# Editing a nanobody against an HTH cro/C1-type domain-containing protein

The target, an HTH cro/C1-type domain-containing protein: MKNRIKEFRKKFAISQDYLAKKCDVSRQTINAIENDRYDPELKLAFKISKVFKKKVDDIFEYKAL

The starting nanobody, numbered sequentially like the target: QVQLQESGGGLVQAGGSLRLSCAASGTISSYFAMGWYRQAPGKEREFVATIYSSGGTNYADSVKGRFTISRDNAKNTVYLQMNSLKPEDTAVYYCAVDSFDGPYHDDDYAYWGQGTQVTVSS

A model of the two together, with the target as the first chain:
Amino acid sequence: MKNRIKEFRKKFAISQDYLAKKCDVSRQTINAIENDRYDPELKLAFKISKVFKKKVDDIFEYKAL
Amino acid sequence: QVQLQESGGGLVQAGGSLRLSCAASGTISSYFAMGWYRQAPGKEREFVATIYSSGGTNYADSVKGRFTISRDNAKNTVYLQMNSLKPEDTAVYYCAVDSFDGPYHDDDYAYWGQGTQVTVSS
Repeated sequence: MKNRIKEFRKKFAISQDYLAKKCDVSRQTINAIENDRYDPELKLAFKISKVFKKKVDDIFEYKAL
Repeated sequence: QVQLQESGGGLVQAGGSLRLSCAASGTISSYFAMGWYRQAPGKEREFVATIYSSGGTNYADSVKGRFTISRDNAKNTVYLQMNSLKPEDTAVYYCAVDSFDGPYHDDDYAYWGQGTQVTVSS
């Protein structure tokens, strides 16, 4: 699933490890999601979006490309 | 346990400026973010600005370019400089601290202040 996690992480100077701790998941899980290798469950998508103070659809985009 | 004390609110004319302060007291082993939310009568509480423990900042689109969040780590104090104020900025402004010591709370933040009134007249 295409997403803007890396963009907002860099913008707000948040490490993958800090984001993972806040969302109660492993850093490897955040890395996999950020790089389109793993689709987050809905609850996790909301947790990530809340960290960035954005709506889910501001962060995540479901498209064929 | 953390206590948050907001100050700096008041009445100001449109185009004016105010500076809000939020002093955190008590013991914080770590925190993820400190920030400001606001609530106008009859509306939902909305995000205004956040400063993360990294120093990165995040602003709501409605205040971007007019408001600046900053932090004095030695005093555990966060500031909100509000310039070019509009009547639409009239609200109770709440300080909040997001503790780094636990998972994300469903209610957004672990600690909230009591709020300070900002009123912008035309």

Every structure and binding effect here was inferred by computation, not observed in an experiment.

## The CDR loops around target Phe12, Lys53 and Tyr18

We begin with tryptophan in place of the binder's Gly56, a CDR2 residue that only grazed target Phe12. According to the prediction, this variant bound worse than the incumbent, our starting design. It had no reliable pose, so we can only guess that the loop needed glycine's small size or flexibility.

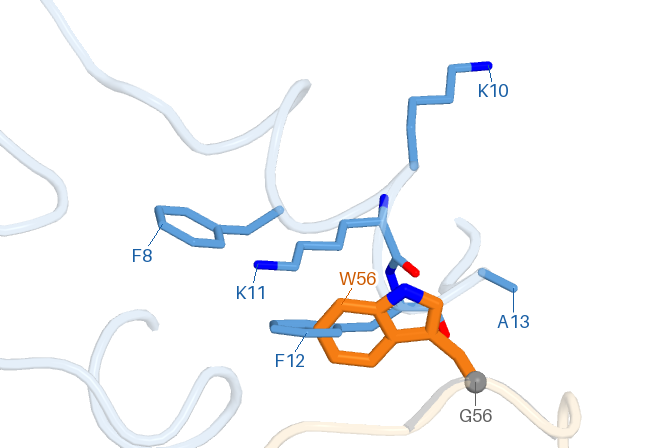
Tryptophan in place of Gly56, overlaid on the earlier pose near target Lys11, Phe12 and Ala13, with the old side chain gray, the new one orange and target residues blue. The close-ups each come from a single predicted structure, whose polar contacts are dashed; the description keeps to bonds found in a majority of the models.

Next came aspartate in place of Tyr109, which reached from CDR3 to hydrogen-bond with target Lys53. The short version: likely worse binding. The complex could not be modelled with confidence. An acid near a lysine sounds attractive, but aspartate may have been too short to reach.

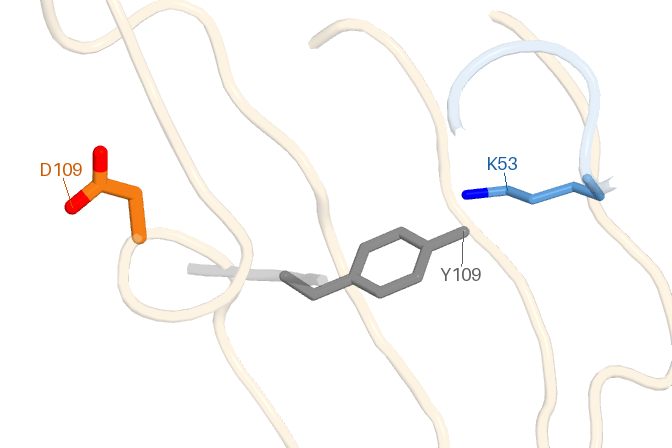
Aspartate in place of Tyr109, overlaid on the earlier pose beside target Lys53.

Back in CDR2, we had glutamate in place of Asn58, which lay against target Phe12 and hydrogen-bonded to the backbone of target Phe52. For this edit, predicted binding was far lower. No dependable pose emerged. Asparagine's amide can donate a hydrogen bond, which a charged glutamate cannot, and that may have been the loss.

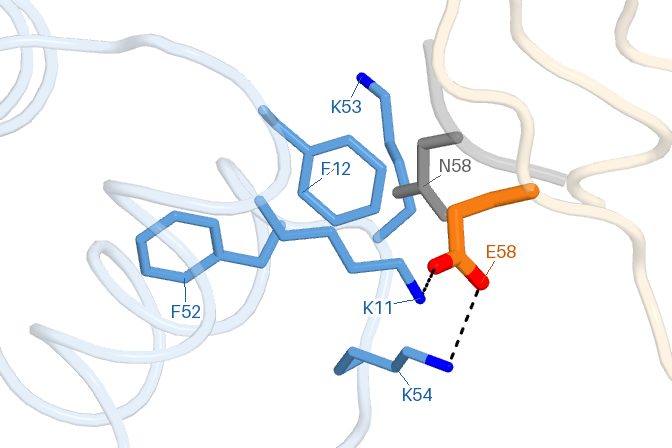
Glutamate in place of Asn58, with target Phe12, Phe52 and Lys53.

What about aspartate in place of Asn58, with the same two contacts at stake? According to the prediction, it bound far worse than the incumbent, and its placement was uncertain. Aspartate nearly matches asparagine in shape, which suggests that the neutral amide mattered, beyond size alone.

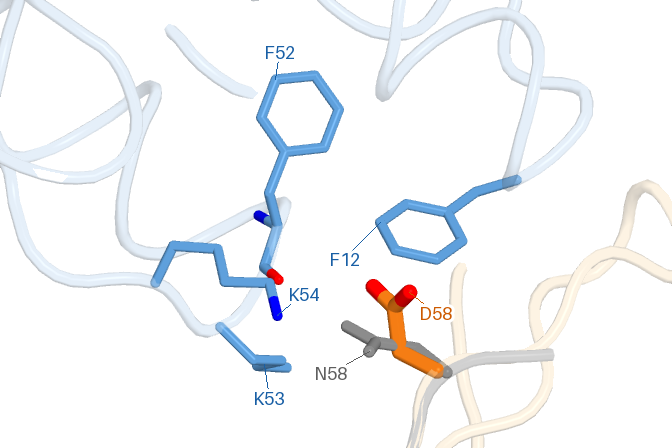
Aspartate in place of Asn58, overlaid on the earlier pose by target Phe12, Phe52 and Lys53.

Then came glutamate in place of Phe100, whose ring rested on Tyr18 and Lys21 in a target helix. In short, binding was likely worse. There was no trustworthy pose, but this CDR3 position probably needed a broad surface against the tyrosine ring and the lysine's carbon chain more than it needed an opposite charge.

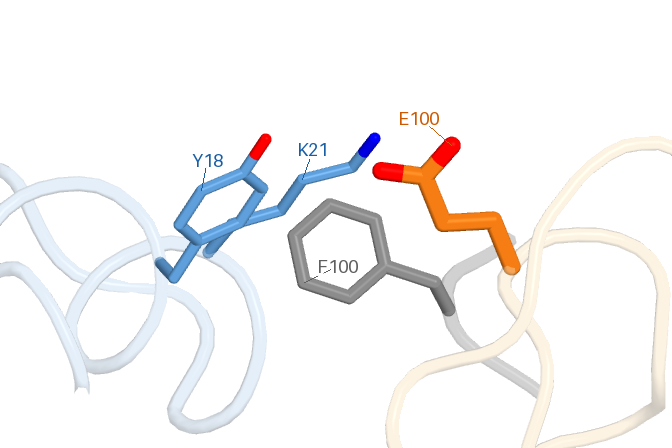
Glutamate in place of Phe100, overlaid on the earlier pose near target Tyr18 and Lys21.

## CDR2 and the target's hydrophobic patch

Now consider valine in place of the binder's Tyr52. That tyrosine nestled against target Phe12 and Ile14 and hydrogen-bonded to the backbone of target Val51. Here, computed binding was much lower, with no clear docking arrangement. Valine is hydrophobic, but presumably lacked the reach and the hydroxyl to do both jobs.

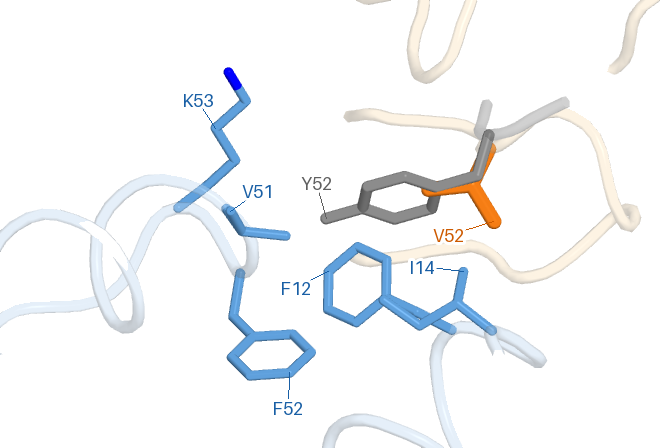
Valine in place of Tyr52, with target Phe12, Ile14 and Val51.

The next variant combined asparagine in place of Tyr52 with proline in place of Asn58, changing two residues that each touched Phe12 and bonded to the target's backbone. The prediction had it binding far worse than the incumbent, without a credible pose. Both anchors were probably disrupted, though we cannot divide the blame.

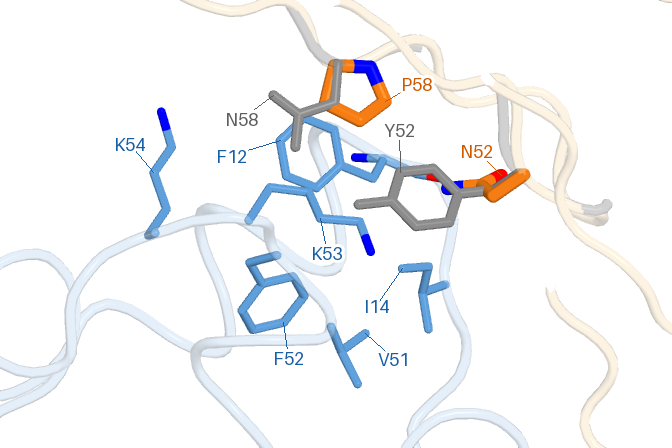
Asparagine in place of Tyr52 and proline in place of Asn58, overlaid on the earlier pose near target Phe12, Ile14, Val51 and Phe52.

Another pair put histidine in place of Tyr52, on the Phe12 and Ile14 patch, and asparagine in place of Gly56, at its fringe. The short version: likely much worse binding. The pose was unresolved. Histidine's smaller, more polar ring may have been a poor substitute, but the glycine edit could also have contributed.

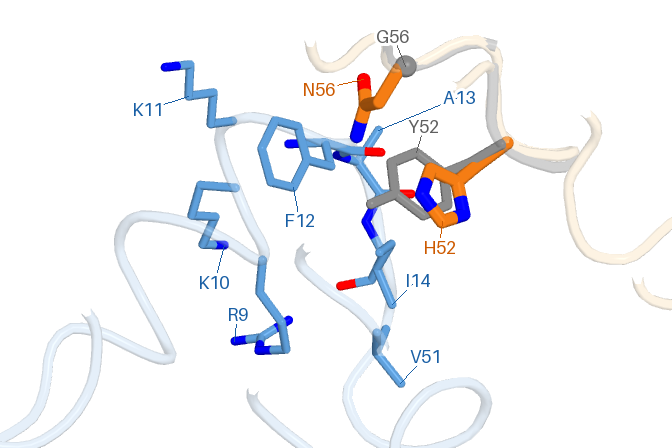
Histidine in place of Tyr52 and asparagine in place of Gly56, overlaid on the earlier pose by target Phe12, Ile14 and Val51.

Next door, we had valine in place of Thr57, which made only glancing contact with target Phe12. For this edit, predicted binding was higher, and the variant became the incumbent. Valine, with a methyl where threonine has a hydroxyl, touched Phe12 just as lightly, so the contacts did not explain the gain.

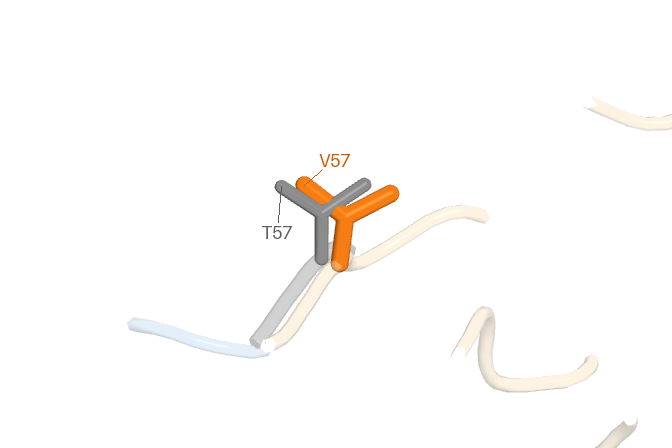
Valine in place of Thr57, with no target residue close enough to draw.

## The target's lysines and Phe52 backbone

With Val57 carried forward, we turn to glutamate in place of Asp98, a CDR3 residue that formed a salt bridge with target Lys22. According to the prediction, this variant bound better than the incumbent, and it took over. Glu98 paired with target Lys53 instead. The charge was unchanged, so the extra methylene probably brought a more favorable partner within reach.

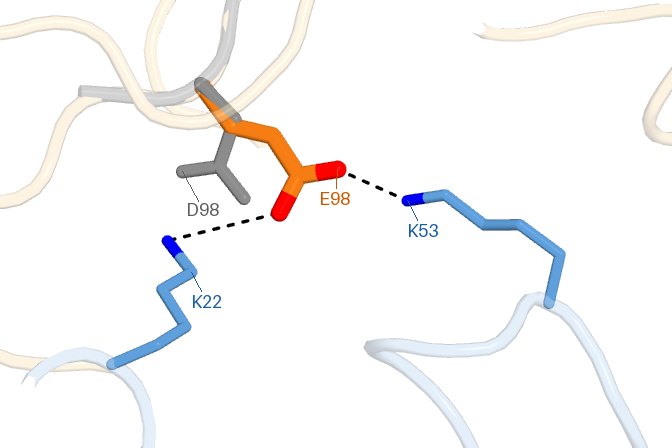
Glutamate in place of Asp98, with target Lys22 and Lys53.

Aspartate in place of Asn58 then returned on this new background, where the asparagine still met target Phe12 and the Phe52 backbone. In brief, binding was likely far worse, with no settled pose. The apparent need for the amide had survived the edits elsewhere.

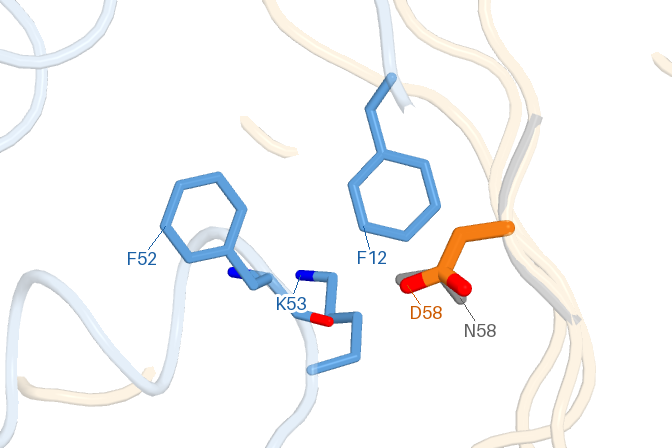
Aspartate in place of Asn58, overlaid on the earlier pose beside target Phe12, Phe52 and Lys53.

Then we had lysine in place of Tyr104. This CDR3 tyrosine had originally touched target Lys22 and Lys50, but made no consistent contact in the incumbent. Predicted binding was about steady, and the incumbent stayed. The lysine found no lasting partner either, which probably explains why the edit mattered so little.

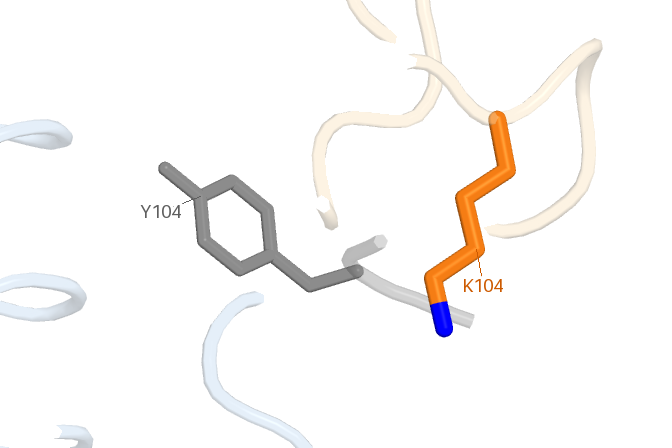
Lysine in place of Tyr104, with the old binder laid onto the new pose and no target residue near enough to draw.

The following variant paired leucine in place of Asn58, still at target Phe12 and Phe52, with alanine in place of Tyr109, which by now had no stable hold on the target. According to the prediction, it bound far worse than the incumbent and could not be placed reliably. Leucine's inability to make the backbone hydrogen bond was a plausible cause, although neither edit was tested alone.

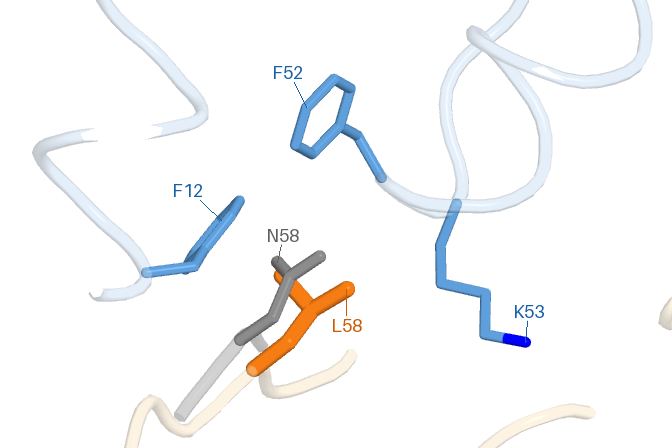
Leucine in place of Asn58, with target Phe12, Phe52 and Lys53.

## CDR2 and CDR3 along the Tyr18 helix and its neighbors

Now take isoleucine in place of Ser54 together with tryptophan in place of Phe100. The serine had touched target Ala13 and hydrogen-bonded to the backbone of Phe12 and Ala13, while the phenylalanine lay across target Tyr18, Lys21 and Lys22. The short version: likely better binding, and a new incumbent carrying both edits.

Ile54 gave up the hydrogen bonds and settled against target Ile14 and Tyr18. Trp100 kept the same partners with a larger ring, and the binder's Tyr52 gained contact with Tyr18. Burying more nonpolar surface around Tyr18 may have been the benefit, but neither edit can claim it alone.

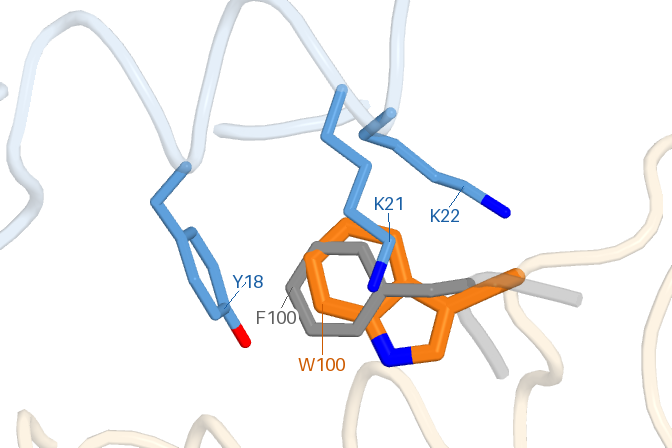
Tryptophan in place of Phe100, with target Tyr18, Lys21 and Lys22.

From there came isoleucine in place of both Gly56 and Val57. The glycine had brushed target Phe12 and Ala13, and the valine just Phe12. For this pair, computed binding was far lower, and no convincing pose was found. Every variant that replaced Gly56 lost ground, hinting at a need for glycine, though Ile57 may have shared the blame.

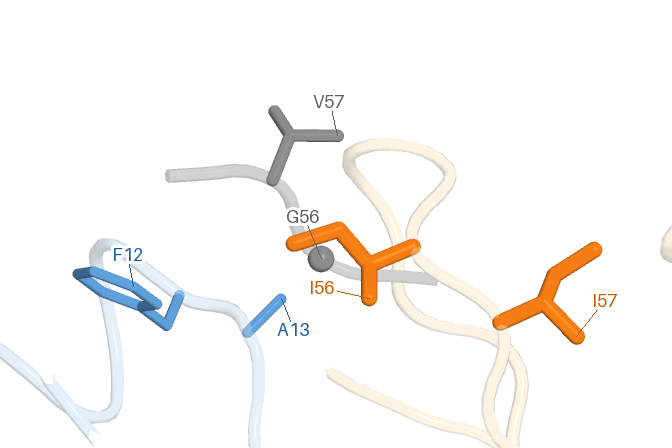
Isoleucine in place of Gly56 and Val57, near target Phe12 and Ala13.

In CDR3, we had serine in place of Glu98, the salt-bridge partner of target Lys53. The prediction had this variant binding far worse than the incumbent, its pose left in doubt. Short, neutral serine could not make a salt bridge, which supports the idea that both charge and reach counted here.

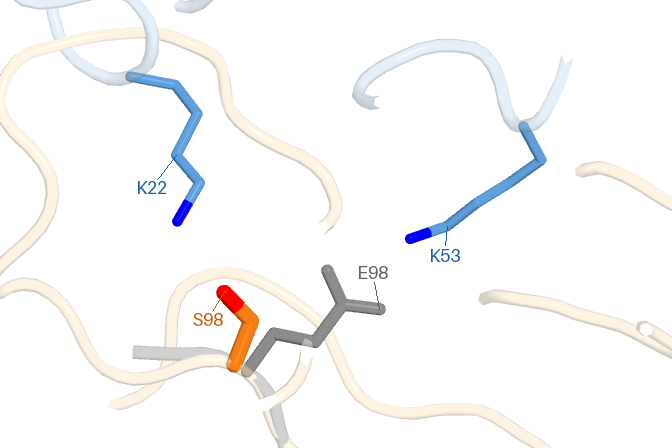
Serine in place of Glu98, overlaid on the earlier pose with target Lys22 and Lys53.

Then came glycine in place of Asn58, removing the side chain that met target Phe12 and the Phe52 backbone. In short, binding was likely worse. Gly58 barely reached Phe12, and the hydrogen bond was gone. The drop was milder than in the other variants at this position, perhaps because an empty space cost less than an ill-suited side chain.

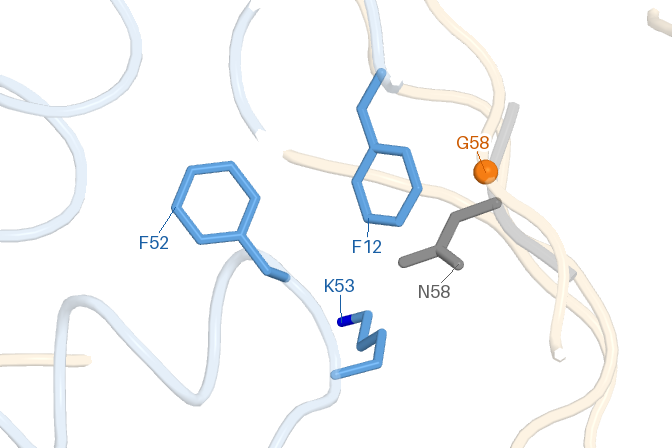
Glycine in place of Asn58, with target Phe12, Phe52 and Lys53.

## The whole interface

The best design carried Ile54, Val57, Glu98 and Trp100. It was predicted to bind far better than the starting nanobody, with moderate confidence in the modelled interface.

Its sequence: QVQLQESGGGLVQAGGSLRLSCAASGTISSYFAMGWYRQAPGKEREFVATIYSIGGVNYADSVKGRFTISRDNAKNTVYLQMNSLKPEDTAVYYCAVESWDGPYHDDDYAYWGQGTQVTVSS

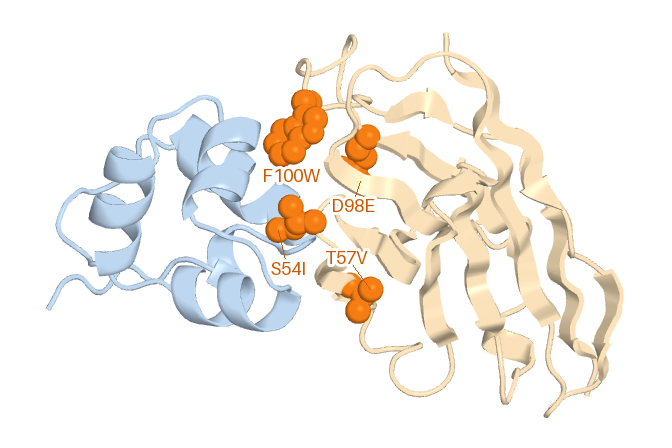
The whole final complex, with the target pale blue, the binder pale orange and the side chains that differ from the start as orange spheres.

So what did this target want? The predictions favored two CDR2 anchors that combined packing with a hydrogen bond to the target's backbone: tyrosine at binder position 52, bonded to Val51, and asparagine at 58, bonded to Phe52. They favored nonpolar cover around target Tyr18, supplied by isoleucine at 54 and a large aromatic at 100 as a pair, alongside the binder's unedited Phe32. At 98 they favored an acid long enough to reach target Lys53. Valine was preferred to threonine at 57 for unclear reasons, while 104 tolerated lysine.

The predictions argued against replacing Gly56, shrinking Tyr52, or losing the amide at 58 or the charge at 98. They also argued against adding acids simply because lysines were nearby: at 58, 100 and 109, an acid lowered predicted binding.